The starting design was a 79-residue minibinder that laid two helices across the β-strands of its target, a muconolactone isomerase domain-containing protein from a Chloroflexota bacterium. All structures and effects described here came from computation, not from experiment.

Target sequence: MMLFLVIATPQPARPSDVVVQRRKMWPWAQNILDLGHARSFYGRPGRGMAAVWDVEDNQMLHSYLNQQSEIMPANFQIFPMIDMDVDFVN

Starting binder sequence: SSEIYEKLSEDEQDEVDITIGALKDFREQNGISEDNPKFQAFVARVASGLADDAPESYKNFRAMSDEEKEALADYIISN

The interface was largely hydrophobic. On binder helix 2, Ile18 sat among the target's Ile7, Tyr42 and Gly48 to Ala50, while Phe26 covered the target's Leu3, Val52 and Met81. On helix 3, Phe42 lay against target Leu5, Phe79, Met81 and Met84, with binder Val46 and Leu50 sharing Phe79. Binder Asp14 formed a salt bridge with target Arg47, and binder Gln29 and Asn30 hydrogen-bonded to target Arg39. Each mutant was compared with the parent, meaning the leading design at that point, and substitutions always refer to the binder.

F42M was predicted to weaken binding greatly. The phenylalanine had filled the space between target Leu5, Phe79, Met81 and Met84, and with methionine there the binder could not be placed reliably. Both side chains are hydrophobic, so the site probably depended on the broad, rigid shape of the ring.

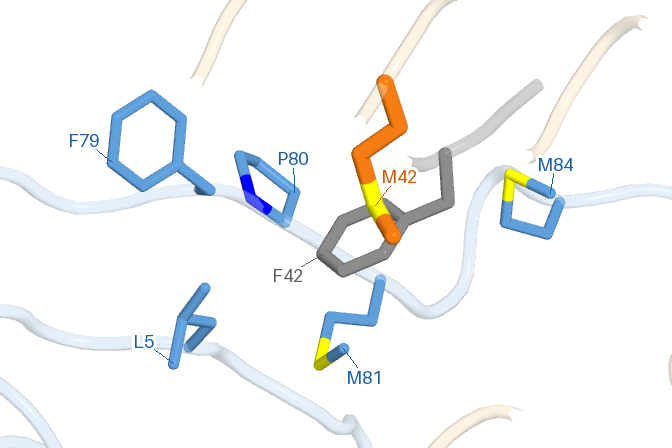
F42M beside target Leu5, Phe79, Met81 and Met84, with the old side chain gray, the new one orange and target residues blue. Each close-up shows one of several predicted models, with close polar atoms joined by dashes; the text goes by what most predictions agree on, which may be fewer bonds.

With R45Y, computed binding went down sharply. Binder Arg45 had only grazed target Phe79, yet the tyrosine mutant had no dependable bound structure. Losing a positive charge near target Asp83 may have mattered, but the parent's contacts did not account for so large an effect.

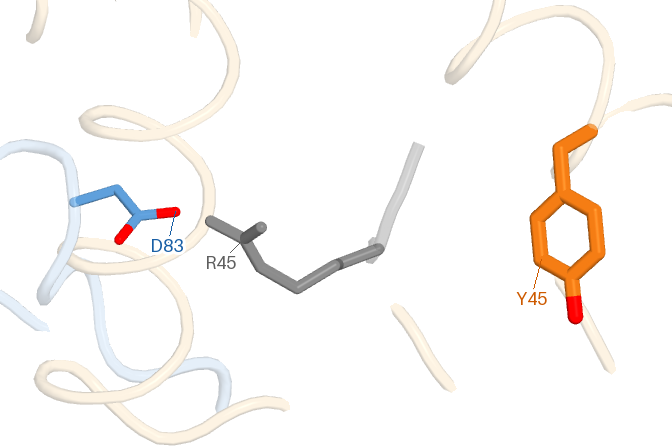
R45Y near target Asp83, with the mutant overlaid on the parent's pose.

Q29E was predicted to improve binding. The glutamine had hydrogen-bonded to the backbone of target Arg39, whereas the glutamate made only slight contact with that residue, and binder Asn30 lost its bond to it too. Elsewhere, binder Gly21 and Ala22 engaged target Tyr42, and binder Pro55 reached target Thr9, while binder Thr19 and Ala22 drew away from target Ile7 and Ala50. The benefit may have come from this resettling or from placing a negative charge near an arginine. This mutant became the parent.

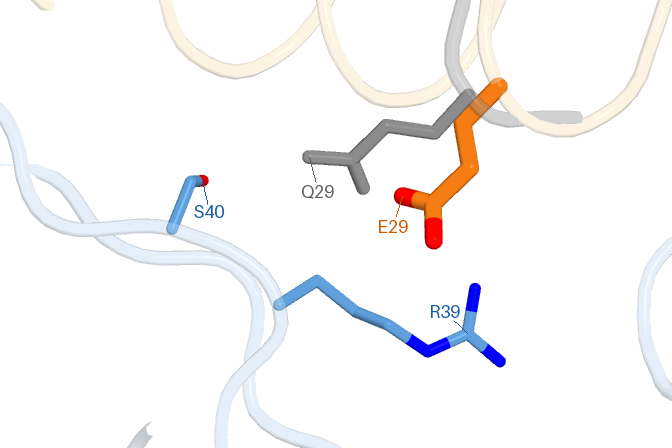
Q29E next to target Arg39 and Ser40.

Computed binding fell steeply with F26M. In the parent, the ring spanned target Leu3, Val52, Met81, Met84 and Phe88. Methionine kept Val52 and both methionines but lost Leu3 and Phe88, suggesting that a narrow chain could not cover such a wide hydrophobic patch.

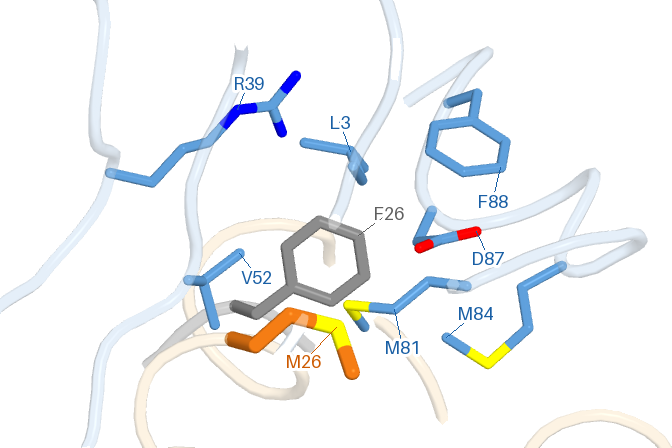
F26M among target Leu3, Val52, Met81, Met84 and Phe88.

T19M was predicted to impair binding severely. The small threonine had rested lightly over target Leu5, Ile7 and Ala50, and its replacement left the binder's position uncertain. A light contact need not mean spare room: the longer methionine may have crowded the helix away from the strands.

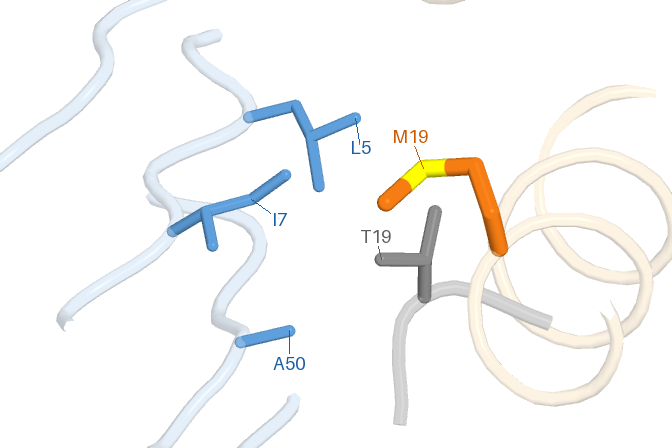
T19M facing target Leu5, Ile7 and Ala50.

The combination of E15K, F42I and A54R sent computed binding far down. In the parent, Glu15 touched target Ile7 and hydrogen-bonded to Thr9, Phe42 occupied its hydrophobic site, and Ala54 brushed target Gln77. The mutant yielded no trustworthy complex. Removing the ring was a plausible cause, given F42M, but the charge reversal and the added arginine could also have contributed.

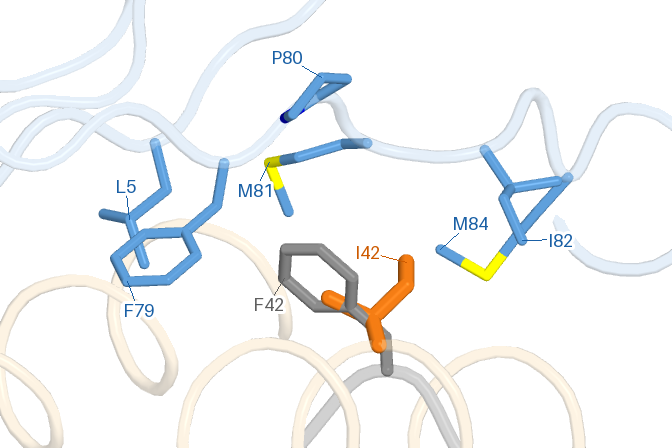
F42I, one of the substitutions in this mutant, beside target Leu5, Phe79, Met81 and Met84.

D25E left computed binding about where it was. The aspartate had leaned on target Tyr42, and the longer glutamate met target Ser40 instead. Other binder contacts with Tyr42 lapsed, as did the bond to target Thr9, while those with target Ile7, Ala50 and Arg39 returned. The exchanges apparently balanced, and the parent was kept.

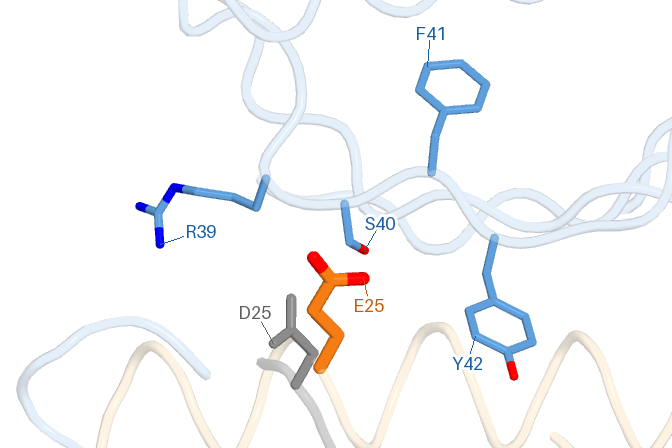
D25E near target Ser40 and Tyr42.

Together, E29K, F42L and D53F were predicted to diminish binding greatly. Leucine at 42 still reached target Met81 and Met84 but no longer Leu5 or Phe79. Lys29 and Phe53, like the residues they replaced, made only marginal contact with target Arg39 and Gln77, respectively. Reduced hydrophobic coverage and a positive charge near Arg39 were both likely costs, though their shares could not be separated.

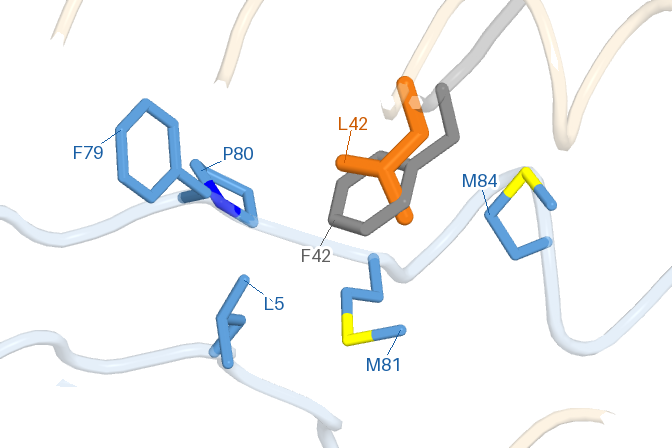
F42L, one of the substitutions in this mutant, with target Leu5, Phe79, Met81 and Met84.

E29M was predicted to weaken binding. Methionine lay against target Arg39 more closely than glutamate had, and binder Asn30 regained its hydrogen bond to that arginine. Since closer contact did not help, and neutral glutamine had also fared worse than glutamate, negative charge seemed to be what this position contributed.

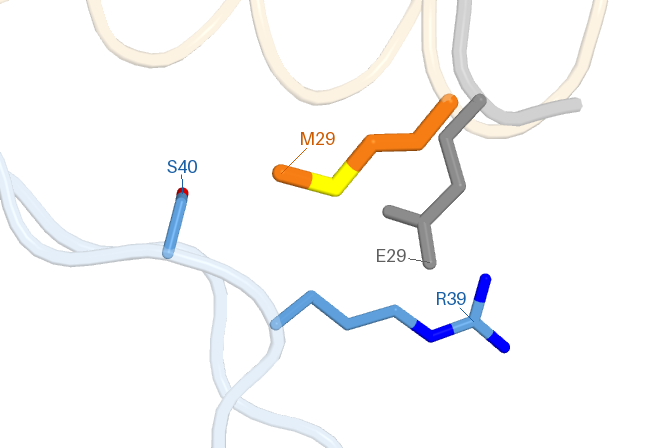
E29M alongside target Arg39 and Ser40.

K38Y brought a large drop in computed binding. The lysine had skimmed target Met84 and Phe88, and with tyrosine no reliable binding arrangement emerged. These faint contacts did not explain the drop, although a stiff ring may have fitted poorly beside this acidic target loop.

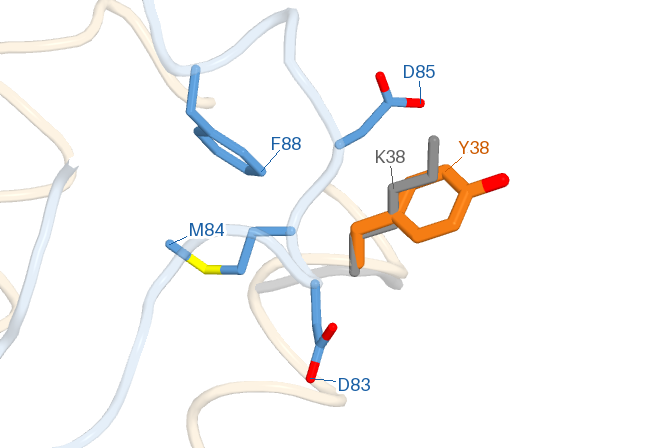
K38Y near target Asp83, Met84, Asp85 and Phe88, with the mutant overlaid on the parent's pose.

I18M made little difference to computed binding. Methionine met the same target residues as isoleucine, namely Tyr42, Gly48, Met49 and Ala50. Binder Asp25 gained a hydrogen bond to Tyr42 and binder Lys38 a contact with target Asp83, without net benefit. This site evidently tolerated a change of hydrophobic shape, and the parent stayed as it was.

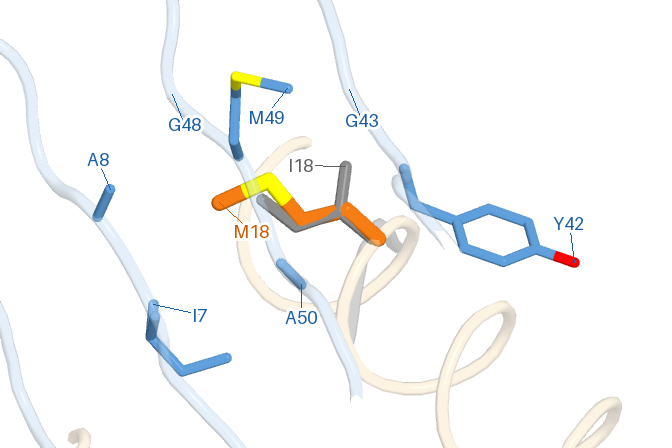
I18M against target Tyr42, Gly48, Met49 and Ala50.

E15L was predicted to strengthen binding. Glutamate had touched target Ile7 and hydrogen-bonded to Thr9; leucine gave up that bond and made nonpolar contact with both. Binder Asp25 also formed a hydrogen bond to target Tyr42. Covering Ile7 with a hydrocarbon side chain probably avoided the cost of partly burying a charge. The mutant, now carrying Q29E and E15L, became the parent.

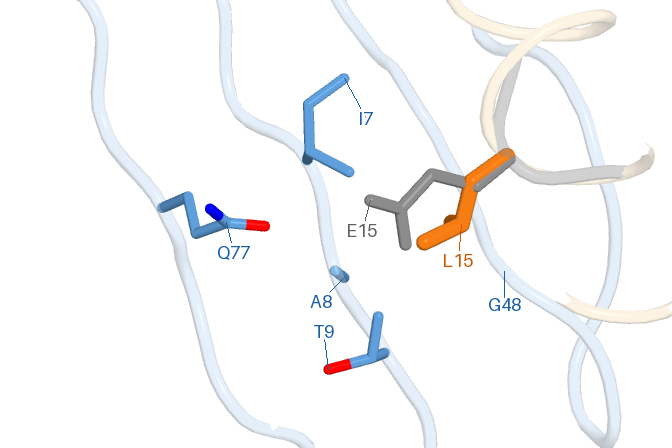
E15L over target Ile7 and Thr9.

Computed binding went down heavily when L15R, I18M and L23M were combined. Arg15 abandoned target Ile7 and Thr9 for a hydrogen bond to the backbone of target Arg47. Met18 and Met23 preserved their predecessors' contacts, the latter with target Leu5, but binder Phe26 lost target Val52. Because I18M had been neutral in an earlier parent, suspicion fell on the other substitutions, especially the arginine, without singling out either.

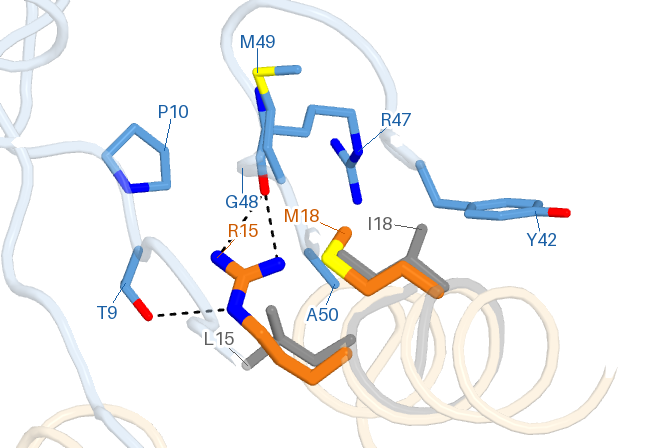
I18M and L15R near target Thr9, Tyr42, Arg47 and Gly48.

A mutant bearing I18Y, E29I and F42Q was predicted to impair binding. Tyr18 kept target Tyr42 and Gly48 but turned from Met49 and Ala50 toward Gly43, hydrogen-bonding to the backbone of target Arg44. Ile29 rested against target Arg39 with no charge to offer. Gln42 retained target Met81 and bonded to the backbone of Pro80, but lost Leu5, Phe79 and Met84. The new hydrogen bonds apparently did not repay the lost charge and hydrophobic cover.

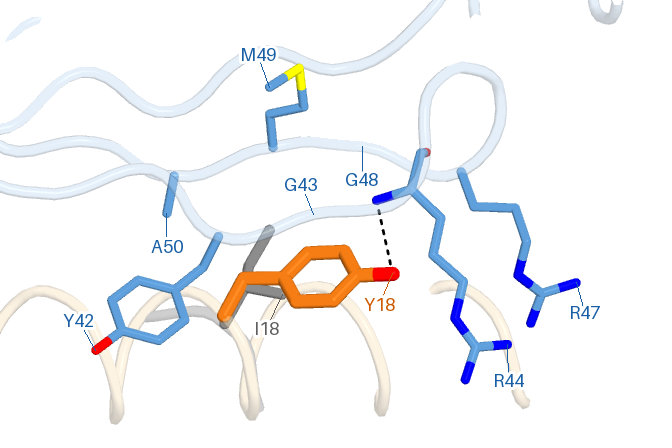
I18Y, one of the substitutions in this mutant, near target Tyr42, Gly43, Arg44 and Gly48.

I18A, G21M and N30T together were predicted to boost binding. Alanine at 18 kept only target Tyr42, and Met21 put a side chain against that same tyrosine, where glycine had offered a backbone hydrogen bond. Thr30 settled against target Phe88, which asparagine had scarcely reached. Binder Leu15 shifted from target Thr9 to Gly48, binder Ile32 and Lys38 gained target Val86 and Met84, and binder Leu23 lost target Leu5. Moving bulk from 18 to 21, about a helical turn away, may have seated the helix better, but no substitution could be credited alone. All three passed into the new parent.

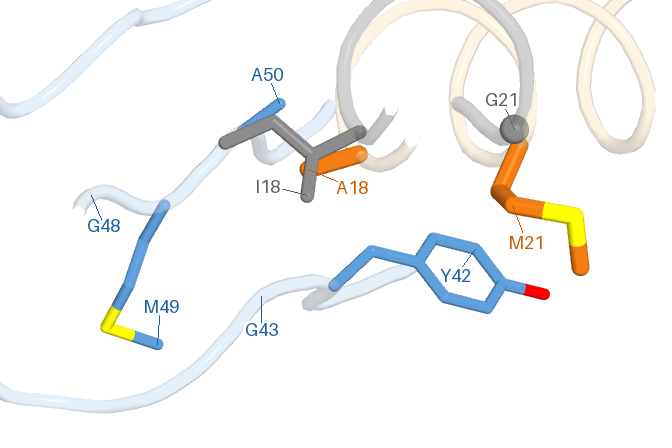
I18A and G21M around target Tyr42, with Gly48 to Ala50 nearby.

L15R on its own was predicted to diminish binding sharply. Leucine had touched target Ile7 and Gly48; arginine kept Ile7 and added contact and a hydrogen bond with Thr9. Elsewhere, the salt bridge between binder Arg45 and target Asp83 disappeared. As with glutamate, bonding to Thr9 seemed not to offset a charge over Ile7, and a positive one may also have been repelled by target Arg47.

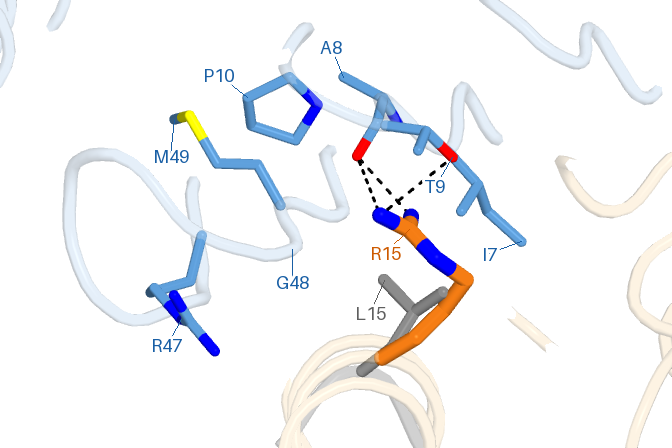
L15R beside target Ile7, Thr9, Arg47 and Gly48.

With E10A, computed binding was essentially unchanged. The glutamate had been at the fringe of target Arg47, and alanine made no lasting contact with the target. This peripheral charge appeared dispensable, but removing it brought no gain, so the parent was retained.

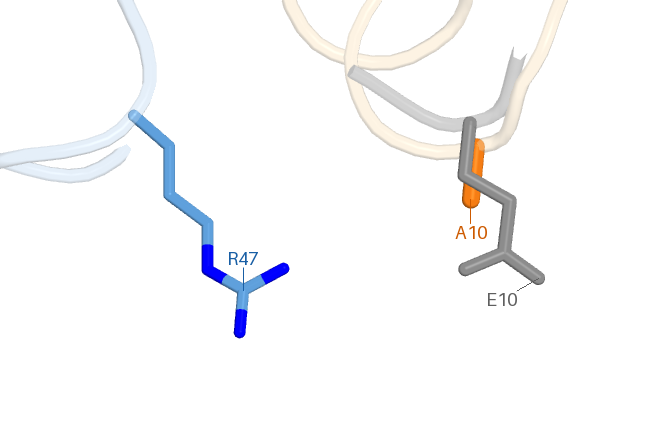
E10A near target Arg47.

The best design overall carried E15L, I18A, G21M, Q29E and N30T. Its complex was modelled with confidence, and its predicted binding was far stronger than that of the starting design.

Final binder sequence: SSEIYEKLSEDEQDLVDATIMALKDFREETGISEDNPKFQAFVARVASGLADDAPESYKNFRAMSDEEKEALADYIISN

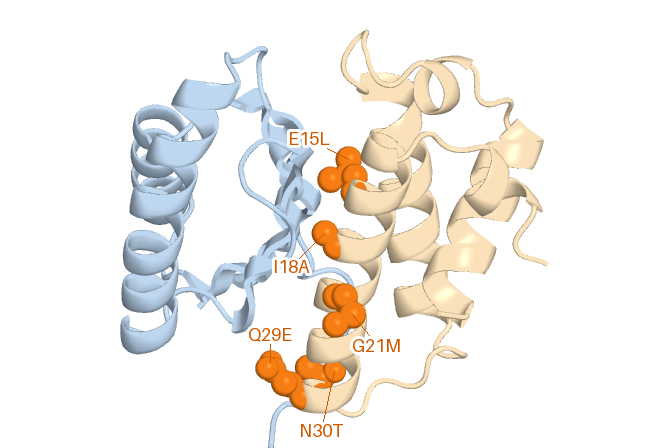
The whole final complex, with the target pale blue, the binder pale orange and side chains that differ from the start as orange spheres.

For this target, the predictions favored a hydrophobic center built on two binder phenylalanines: Phe26 over target Leu3, Met81 and Met84, and Phe42 over target Leu5, Phe79, Met81 and Met84. Methionine was a poor stand-in for either. Around target Ile7 they favored leucine at binder position 15 and the small threonine at 19. Position 18 was more permissive, and alanine there, with methionine at 21 against target Tyr42 and threonine at 30 against target Phe88, was favored as a set.

At the rim, the preferred design matched the target's charges. Binder Asp11 and Asp14 paired with target Arg47, binder Glu29 now formed a salt bridge with target Arg39, and binder Arg45 paired with target Asp83. The predictions argued against a charge at binder position 15, especially a positive one, a neutral residue at 29, the longer methionine at 19, and tyrosine at 38 or 45. They also gave no support to trading hydrophobic cover for a new hydrogen bond.